Q: A tryptophan in a loop stands out at this site on the target, a protein of a MazF family toxin-antitoxin system from Limosilactobacillus.

The target sequence is: MRTNQIYTAYVSWGLDGKRRPVLIVEDKNKNVFCYRITSKYKNKSERIKKNYFPLMDWKIEGLDKQSYIDVGDIIKLSKEHVSFRLVGELSIRDIEALVEFIRNRYEI

The starting nanobody is: EVQLVESGGRLVRTGGSLRLSCAASGFTVPPEESGWFRQAPGKEREVVAAIDSKDGRTWHADSVKGRFTISRDNAKNTVYLQMNSLKPEDTAVYYCAAYAKNPARGYYYEYWGQGTQVTVSS

In silico complex, binder last:
């Protein structure tokens, strides 16, 4: 798996049993570090929303609706136990905007 | 050291019942969510049931609704899967999993047990 690819994974962090999209940060040894991708933005507090990067090119990136990268927490997933399915990768302009988004969080 | 240890898997007859246990140890911060997964030979691992550690809300896959019940005993730090009306299609290795935040690193870690075999005979 490569950085900035988008996969779906069958994981236990939702009470609906669905595969969830994740953005690959690092594929390292037996584990993958990723950010969650979600379409559930409107009902979050403004403090939580500060961590949500809005994708500009979500359609060509393999997502079916407006989606956000939650950069507030990194998730470590086991490659042995978790099944990953590739759905796309970030566009160049979303990569550049994401880098700027993350950098600006640490300056404020 | 964090460990999840499943127990209770065995051979049972169609229509039978079985209770699986997942004992957790070594967590410094309680898991936010726990769940049961299963994997039959030649099939993809699937989530069977999940439970939220804060409010106790549960979810069950449609294939097991009304037959399986996830529960948690907070005093024993143990998650259960009660399986009733078992069918041959329920034959699989059953795994428990938990998500917990590491407060020192700010990362979520996903922990898995070793799995326990459930076999349902005709």
């Amino acid at each position: 798996m490569r950085t900035n690819q988008i996969y779906t994974a069958y994981v236990s962090w939702g009470l609906d049993g669905k595969r969830r999209p994740v953005l690959i940060v690092e594929d390292k040894n037996k584990n993958v570090f990723c950010y969650r991708i979600t379409s559930k933005y409107k009902n979050k507090s403004e403090r939580i929303k500060k961590n949500y990067f809005p994708l500009m090119d979500w359609k060509i990136e393999g997502l079916d609706k407006q989606s956000y990268i939650d950069v507030g927490d990194i998730i470590k997933l086991s490659k042995e136990h978790v099944s990953f399915r590739l759905v796309g990768e970030l566009s160049i302009r979303d990569i550049e905007a994401l880098v700027e988004f993350i950098r600006n969080r640490y300056e404020i | 050291e964090v460990q999840l240890v499943e127990s209770g898997g065995r051979l049972v007859r169609t229509g039978g019942s079985l209770r699986l246990s997942c004992a957790a140890s070594g967590f410094t911060v309680p898991p936010e969510e726990s769940g049961w997964f299963r994997q039959a030979p030649g099939k993809e691992r699937e989530v069977v049931a999940a439970i939220d550690s804060k409010d106790g809300r549960t979810w069950h896959a449609d294939s097991v609704k009304g037959r399986f019940t996830i529960s948690r005993d907070n005093a024993k730090n143990t998650v259960y899967l009660q399986m009733n009306s078992l069918k041959p299609e329920d034959t699989a290795v059953y795994y428990c999993a938990a998500y917990a935040k590491n407060p020192a690193r700010g990362y979520y870690y996903e922990y898995w047990g070793q799995g326990t075999q459930v076999t349902v005979s005709s």

How do they meet?

A: Every structure and binding outcome here is computed, and nothing is measured. Numbering runs sequentially along each chain, with no antibody scheme. That tryptophan is target W13, touched by nanobody E33 in CDR1 and Y99 in CDR3. W59 in CDR2 covers target L15, D16 and G17, CDR3 pairs its backbone with target I74 and K76, and the framework reaches target Y10, R19 and H81.

Q: What happens with the nanobody swaps D52R, Y108K and Y109E?

A: This mutant is predicted to bind better and becomes the reference, the design that further swaps are made in and compared with. In CDR3, K108 keeps the backbone hydrogen bonds and adds a salt bridge to target D73, despite lying near target R36, while E109 gains one to target K76. In CDR2, R52 rests against target L15, which the aspartate only grazed. Charge matching plausibly helps, though no swap is tested alone.

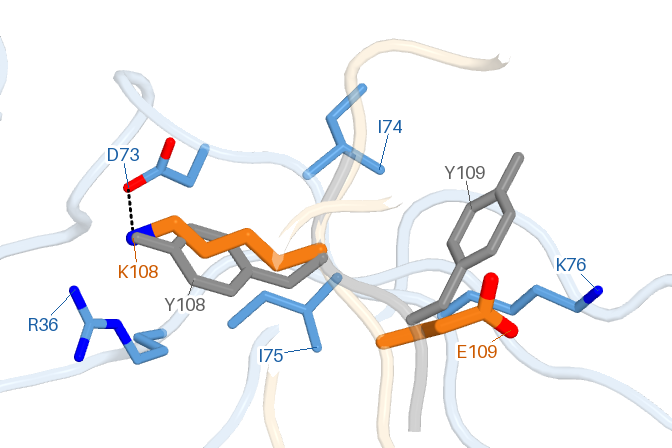
Y108K and Y109E near target R36, D73 and K76, with old side chains gray, new ones orange and target residues blue. The close-ups each come from a single predicted structure, whose polar contacts are dashed; the description keeps to bonds found in a majority of the models.

Q: What about W59D with Y99N?

A: The pair is predicted to be strongly deleterious. D59 hardly reaches the target loop that the tryptophan covered, and nanobody R52 loses target L15. N99 hydrogen-bonds to target S12 and still touches W13, but gives up target I75. Small polar groups probably cannot replace so much packing surface.

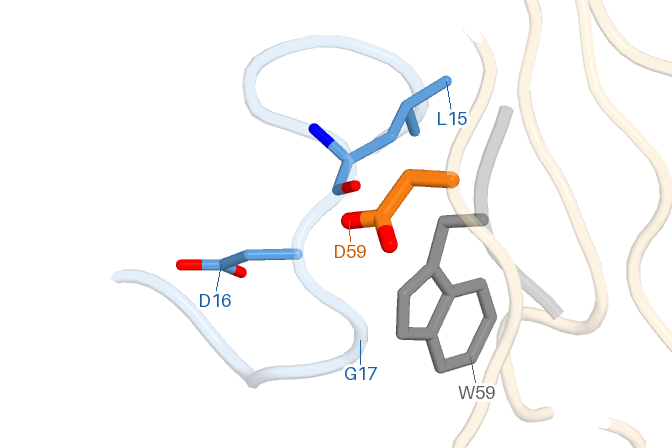
W59D beside target L15, D16 and G17.

Q: And A50V with W59M, both in CDR2?

A: They are predicted to diminish binding. V50 stays at the fringe, like the alanine, and M59 touches the same loop residues as the tryptophan, though nanobody E33 loses target L15. The contacts explain little, but a flexible chain may cover the loop less well than a flat ring.

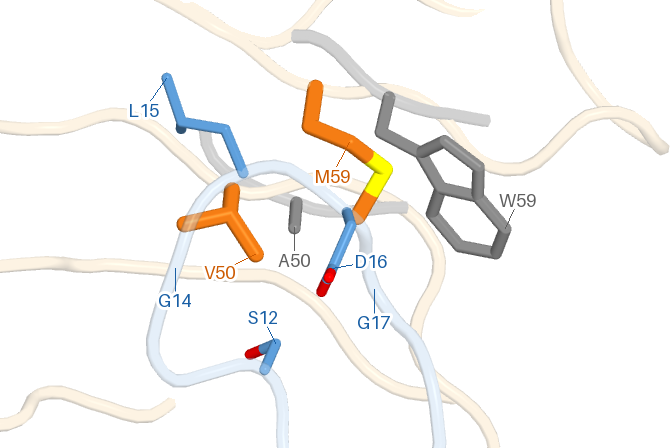
W59M and A50V near target S12 and G14 through G17.

Q: How do E33N, R57L and E109Q fare?

A: This mutant is predicted to bind far worse. N33 loses the hydrogen bond to the backbone of target G14, Q109 loses the salt bridge to target K76, and L57 in CDR2 meets target D16. The nanobody shifts, gaining contacts around target W13 while its framework gives up polar links to target R19, H81 and S83. That rearrangement may be the larger cost.

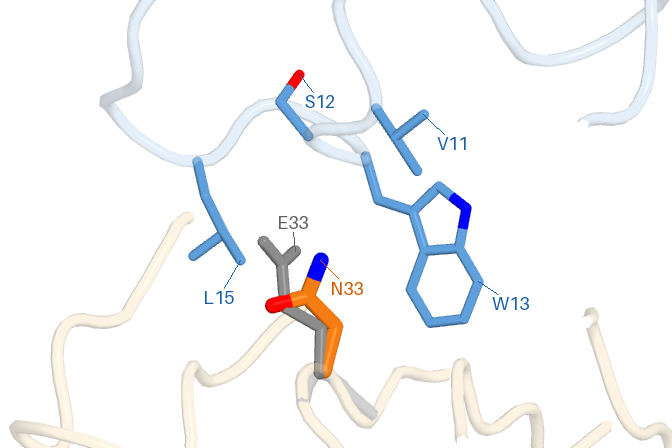
E33N near target W13 and L15, with the old binder laid onto the new pose.

Q: What comes of W59S and Y107W?

A: They are predicted to be deleterious. In CDR3, W107 lies against target F33, I74 and K76, as the tyrosine did. S59 hydrogen-bonds to the backbone of target L15 but leaves D16 and G17 of that loop, and framework bonds to target H81 and S83 disappear. Reduced loop coverage is a plausible cause.

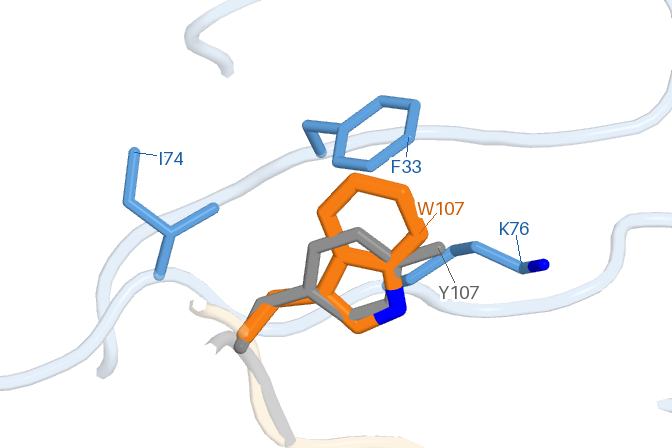
Y107W beside target F33, I74 and K76.

Q: And R52Y with E110N?

A: The pair is predicted to be neutral, so the reference stays. Y52 touches target G14 instead of L15. N110 in CDR3 keeps target L77 but loses V11 and the hydrogen bonds to S12. New packing of nanobody F37, V47 and A50 against target W13 may compensate.

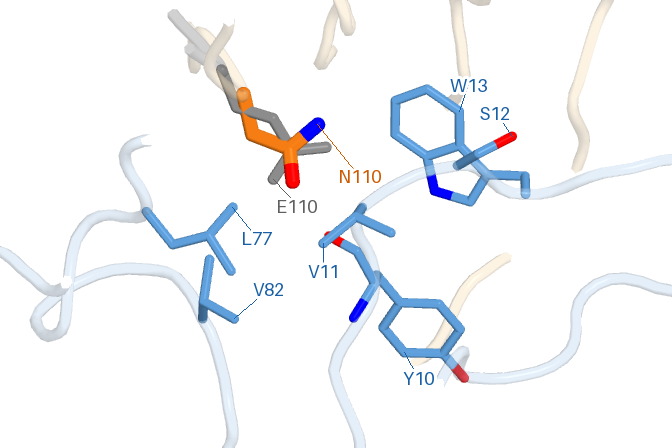
E110N among target V11, S12, W13 and L77.

Q: What do Y99T and K108W do?

A: They are predicted to diminish binding. T99 trades packing against target W13 and I75 for a hydrogen bond to target S12. W108 reaches target I75 and keeps the backbone pairing, but its salt bridge to target D73 becomes a hydrogen bond. Either loss could matter.

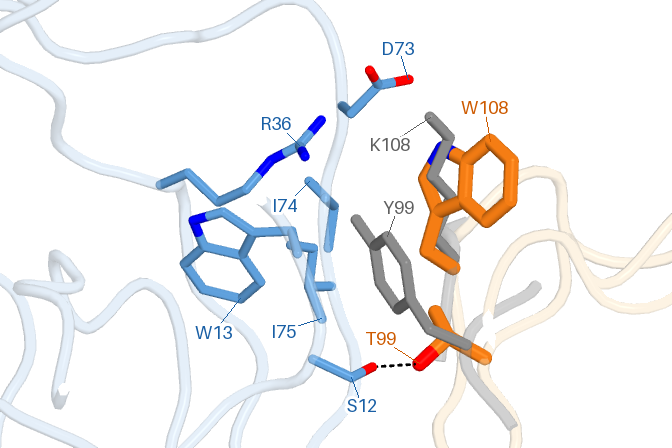
K108W and Y99T near target S12, W13, D73 and I75.

Q: How about I51F, R57M and K108Y?

A: Predicted binding is about unchanged, and none is kept. F51 in CDR2 makes no lasting contact, while M57 settles against target L15, which the arginine only brushed. Y108 loses the salt bridge to target D73 but adds packing with target I75, so that bridge seems dispensable in this combination.

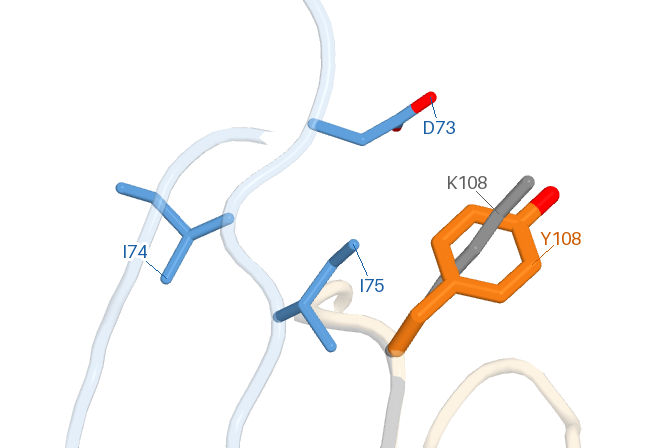
K108Y beside target D73, I74 and I75.

Q: What happens with W59L and Y99I?

A: This mutant is predicted to bind much worse. L59 loses target G17, while I99 touches target W13 and I75 just as the tyrosine did. So small a change in contacts hardly explains the drop. Both new side chains are hydrophobic, which suggests that shape also matters.

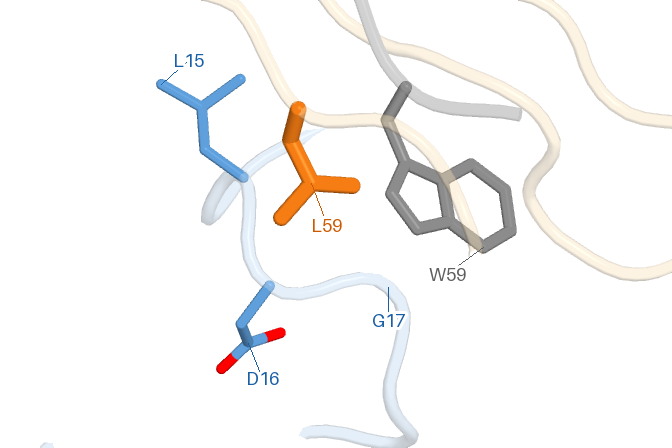
W59L beside target L15, D16 and G17.

Q: And E33L, W59Y and Y107F?

A: Together they are predicted to be deleterious. L33 adds contact with target S12 but cannot hydrogen-bond through its side chain to the backbone of target G14. Y59 and F107 keep their predecessors' partners. The lost bond may be responsible, though the altered rings could also fit less well.

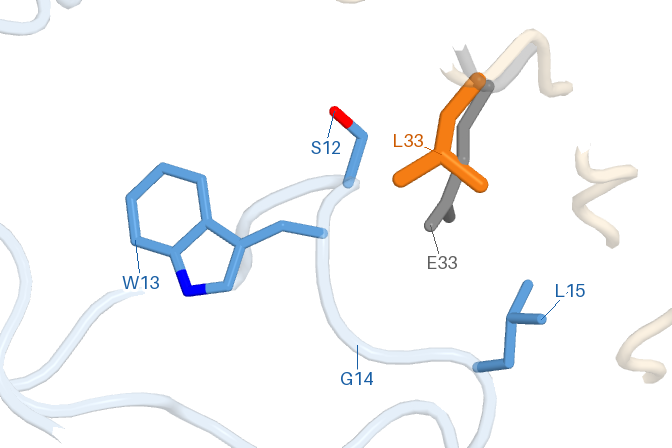
E33L near target S12 through L15.

Q: What if Y107W comes with W59R?

A: That mutant is predicted to bind worse. W107 again keeps the tyrosine's contacts, while R59 loses target G17. Nanobody V47 and A50 gain loop contacts, but framework bonds to target H81 and S83 vanish. Both mutants carrying W107 lose those bonds, so position 59 cannot take sole blame.

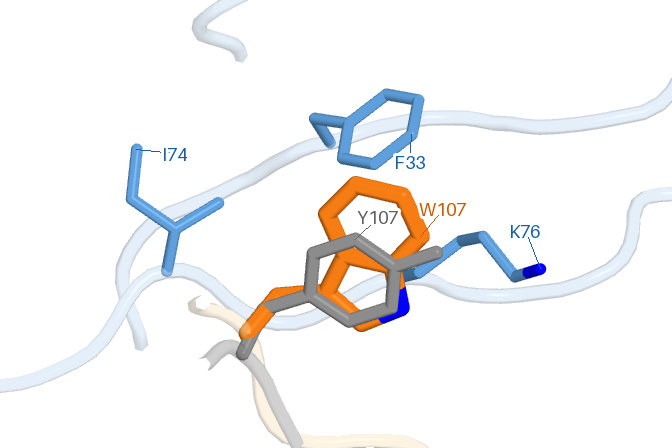
Y107W with target F33, I74 and K76.

Q: How do R52D, K108Y and E110D fare?

A: They are predicted to diminish binding sharply. The nanobody has no reliable modelled placement, so its new contacts are unknown. In the reference these positions engage target L15, D73 and S12, respectively, and disturbing all three together may be too much.

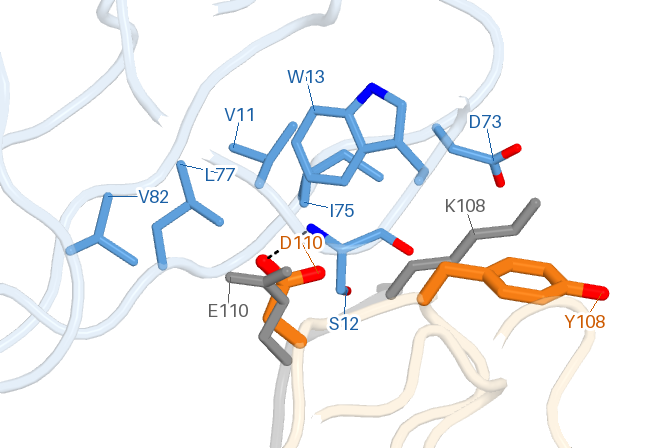
E110D and K108Y with target V11, S12, D73 and L77.

Q: What about R57S, Y99F and E110D?

A: This set is predicted to be neutral and is not carried forward. S57 remains peripheral. F99 keeps target W13 and I75, suggesting that the tyrosine hydroxyl is unnecessary. The shorter D110 leaves target V11 and S12 and bonds to the backbone of target K76 and S78, so aspartate can apparently be accommodated here.

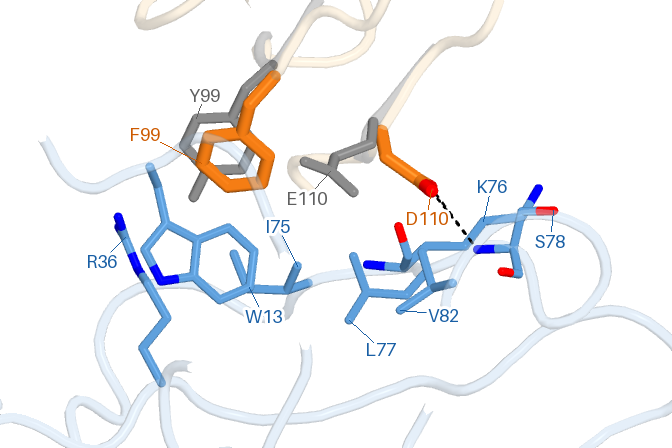
E110D and Y99F near target W13 and I75 through S78.

Q: And W59F with E109Q?

A: This mutant is predicted to bind about as well as the reference, which stays. F59 still covers target L15, D16 and G17, so a nonpolar ring seems an adequate substitute. Q109 rests against target K76 without the salt bridge, which therefore looks nonessential.

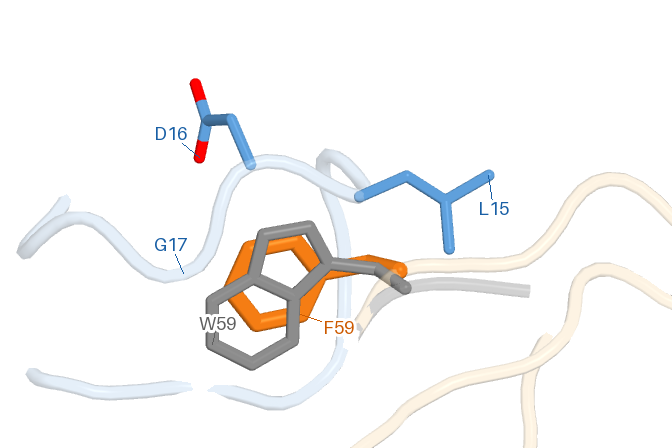
W59F beside target L15, D16 and G17.

Q: What do R57M and K101R do?

A: They are predicted to boost binding, and this mutant becomes the reference. M57 packs against target L15. In CDR3, R101 forms a salt bridge to target D73, where the lysine had no stable contact. Nanobody E110 also gains a backbone bond to target K76, and framework W112 meets target V82. Since R57M appeared in a neutral mutant, the new bridge is the likelier contributor, but neither swap is isolated.

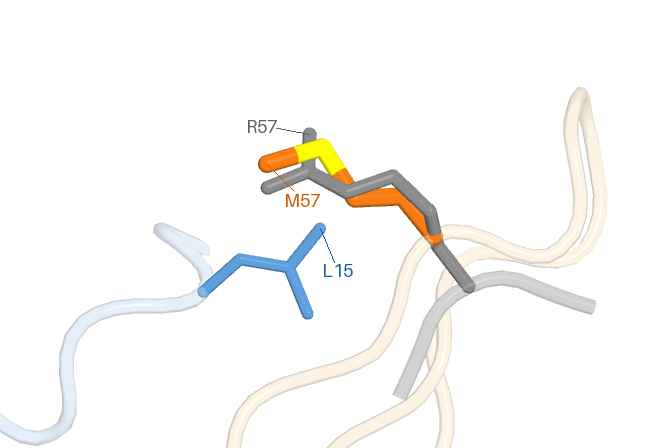
R57M beside target L15.

Q: How about E33S with Y99L?

A: The pair is predicted to be beneficial, and both swaps join the reference. S33 keeps the hydrogen bond to the backbone of target W13 and adds packing and a hydrogen bond with target S12. L99 retains target W13 and I75. Nanobody E32 gains a salt bridge to target R36, although nanobody K108 also lies near that positive charge. A small hydroxyl-bearing side chain may suit the loop, but the credit belongs to the pair.

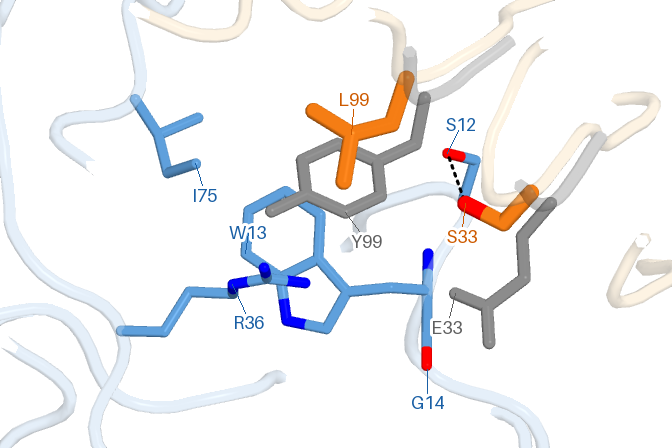
Y99L and E33S near target S12, W13, R36 and I75.

Q: What comes of S33E, L99I and E110F?

A: They are predicted to be strongly deleterious. E33 and F110 both forfeit hydrogen bonds to target S12, although the new ring reaches target W13. I99 loses target I75. The bridge from nanobody E32 to target R36 also goes, as does framework F37's packing against target V11 and S12. Added hydrophobic bulk apparently cannot repay these losses.

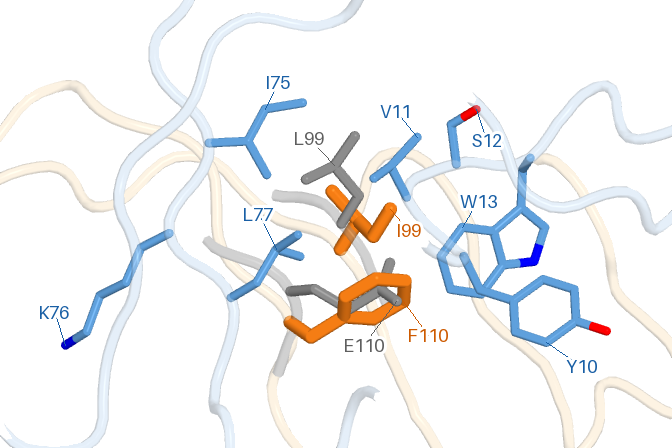
E110F and L99I among target V11, S12, W13, I75 and L77.

Q: And G35Y with Y107R?

A: This mutant is predicted to bind far worse. In CDR1, Y35 bonds to the backbone of target S12 and W13, where glycine made little contact, but nanobody S33 loses its own bonds there, perhaps through crowding. R107 loses target I74 and puts a positive charge beside target K76, which probably repels it.

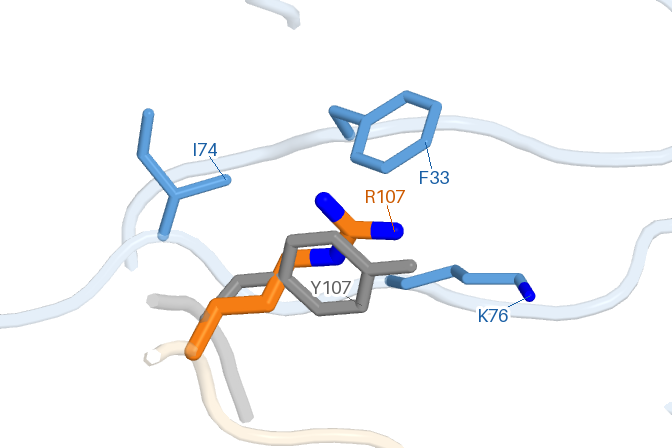
Y107R beside target F33, I74 and K76.

Q: Which design comes out best overall?

A: The reference carrying E33S, D52R, R57M, Y99L, K101R, Y108K and Y109E. It is predicted to bind far better than the start, with a confidently modelled interface.

Its sequence is: EVQLVESGGRLVRTGGSLRLSCAASGFTVPPESSGWFRQAPGKEREVVAAIRSKDGMTWHADSVKGRFTISRDNAKNTVYLQMNSLKPEDTAVYYCAALARNPARGYKEEYWGQGTQVTVSS

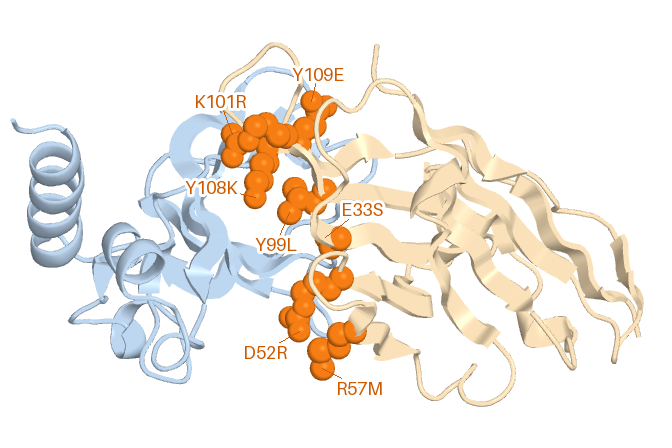
The whole final complex, with the target pale blue, the binder pale orange and side chains that differ from the start as orange spheres.

Q: So what does this target want from a binder?

A: The predictions favor holding both the target's W13 loop and its stretch from D73 to L77. At the loop, they favor tryptophan or phenylalanine at nanobody position 59, with R52 and M57 against target L15. They also favor serine at 33 together with leucine at 99, which spans target W13 and I75, as tyrosine or phenylalanine can.

In CDR3, they favor backbone pairing with target I74 and K76, tyrosine at 107, positive side chains at 101 and 108 facing target D73, glutamate at 109 facing target K76, and a hydrogen-bonding side chain at 110. The salt bridges from 108 and 109 each appear replaceable.

They disfavor mutants with nonaromatic residues at 59, small polar or beta-branched ones at 99, bulky rings at 35 or 110, or a positive charge at 107. Because every swap comes with others, each of these preferences remains an inference.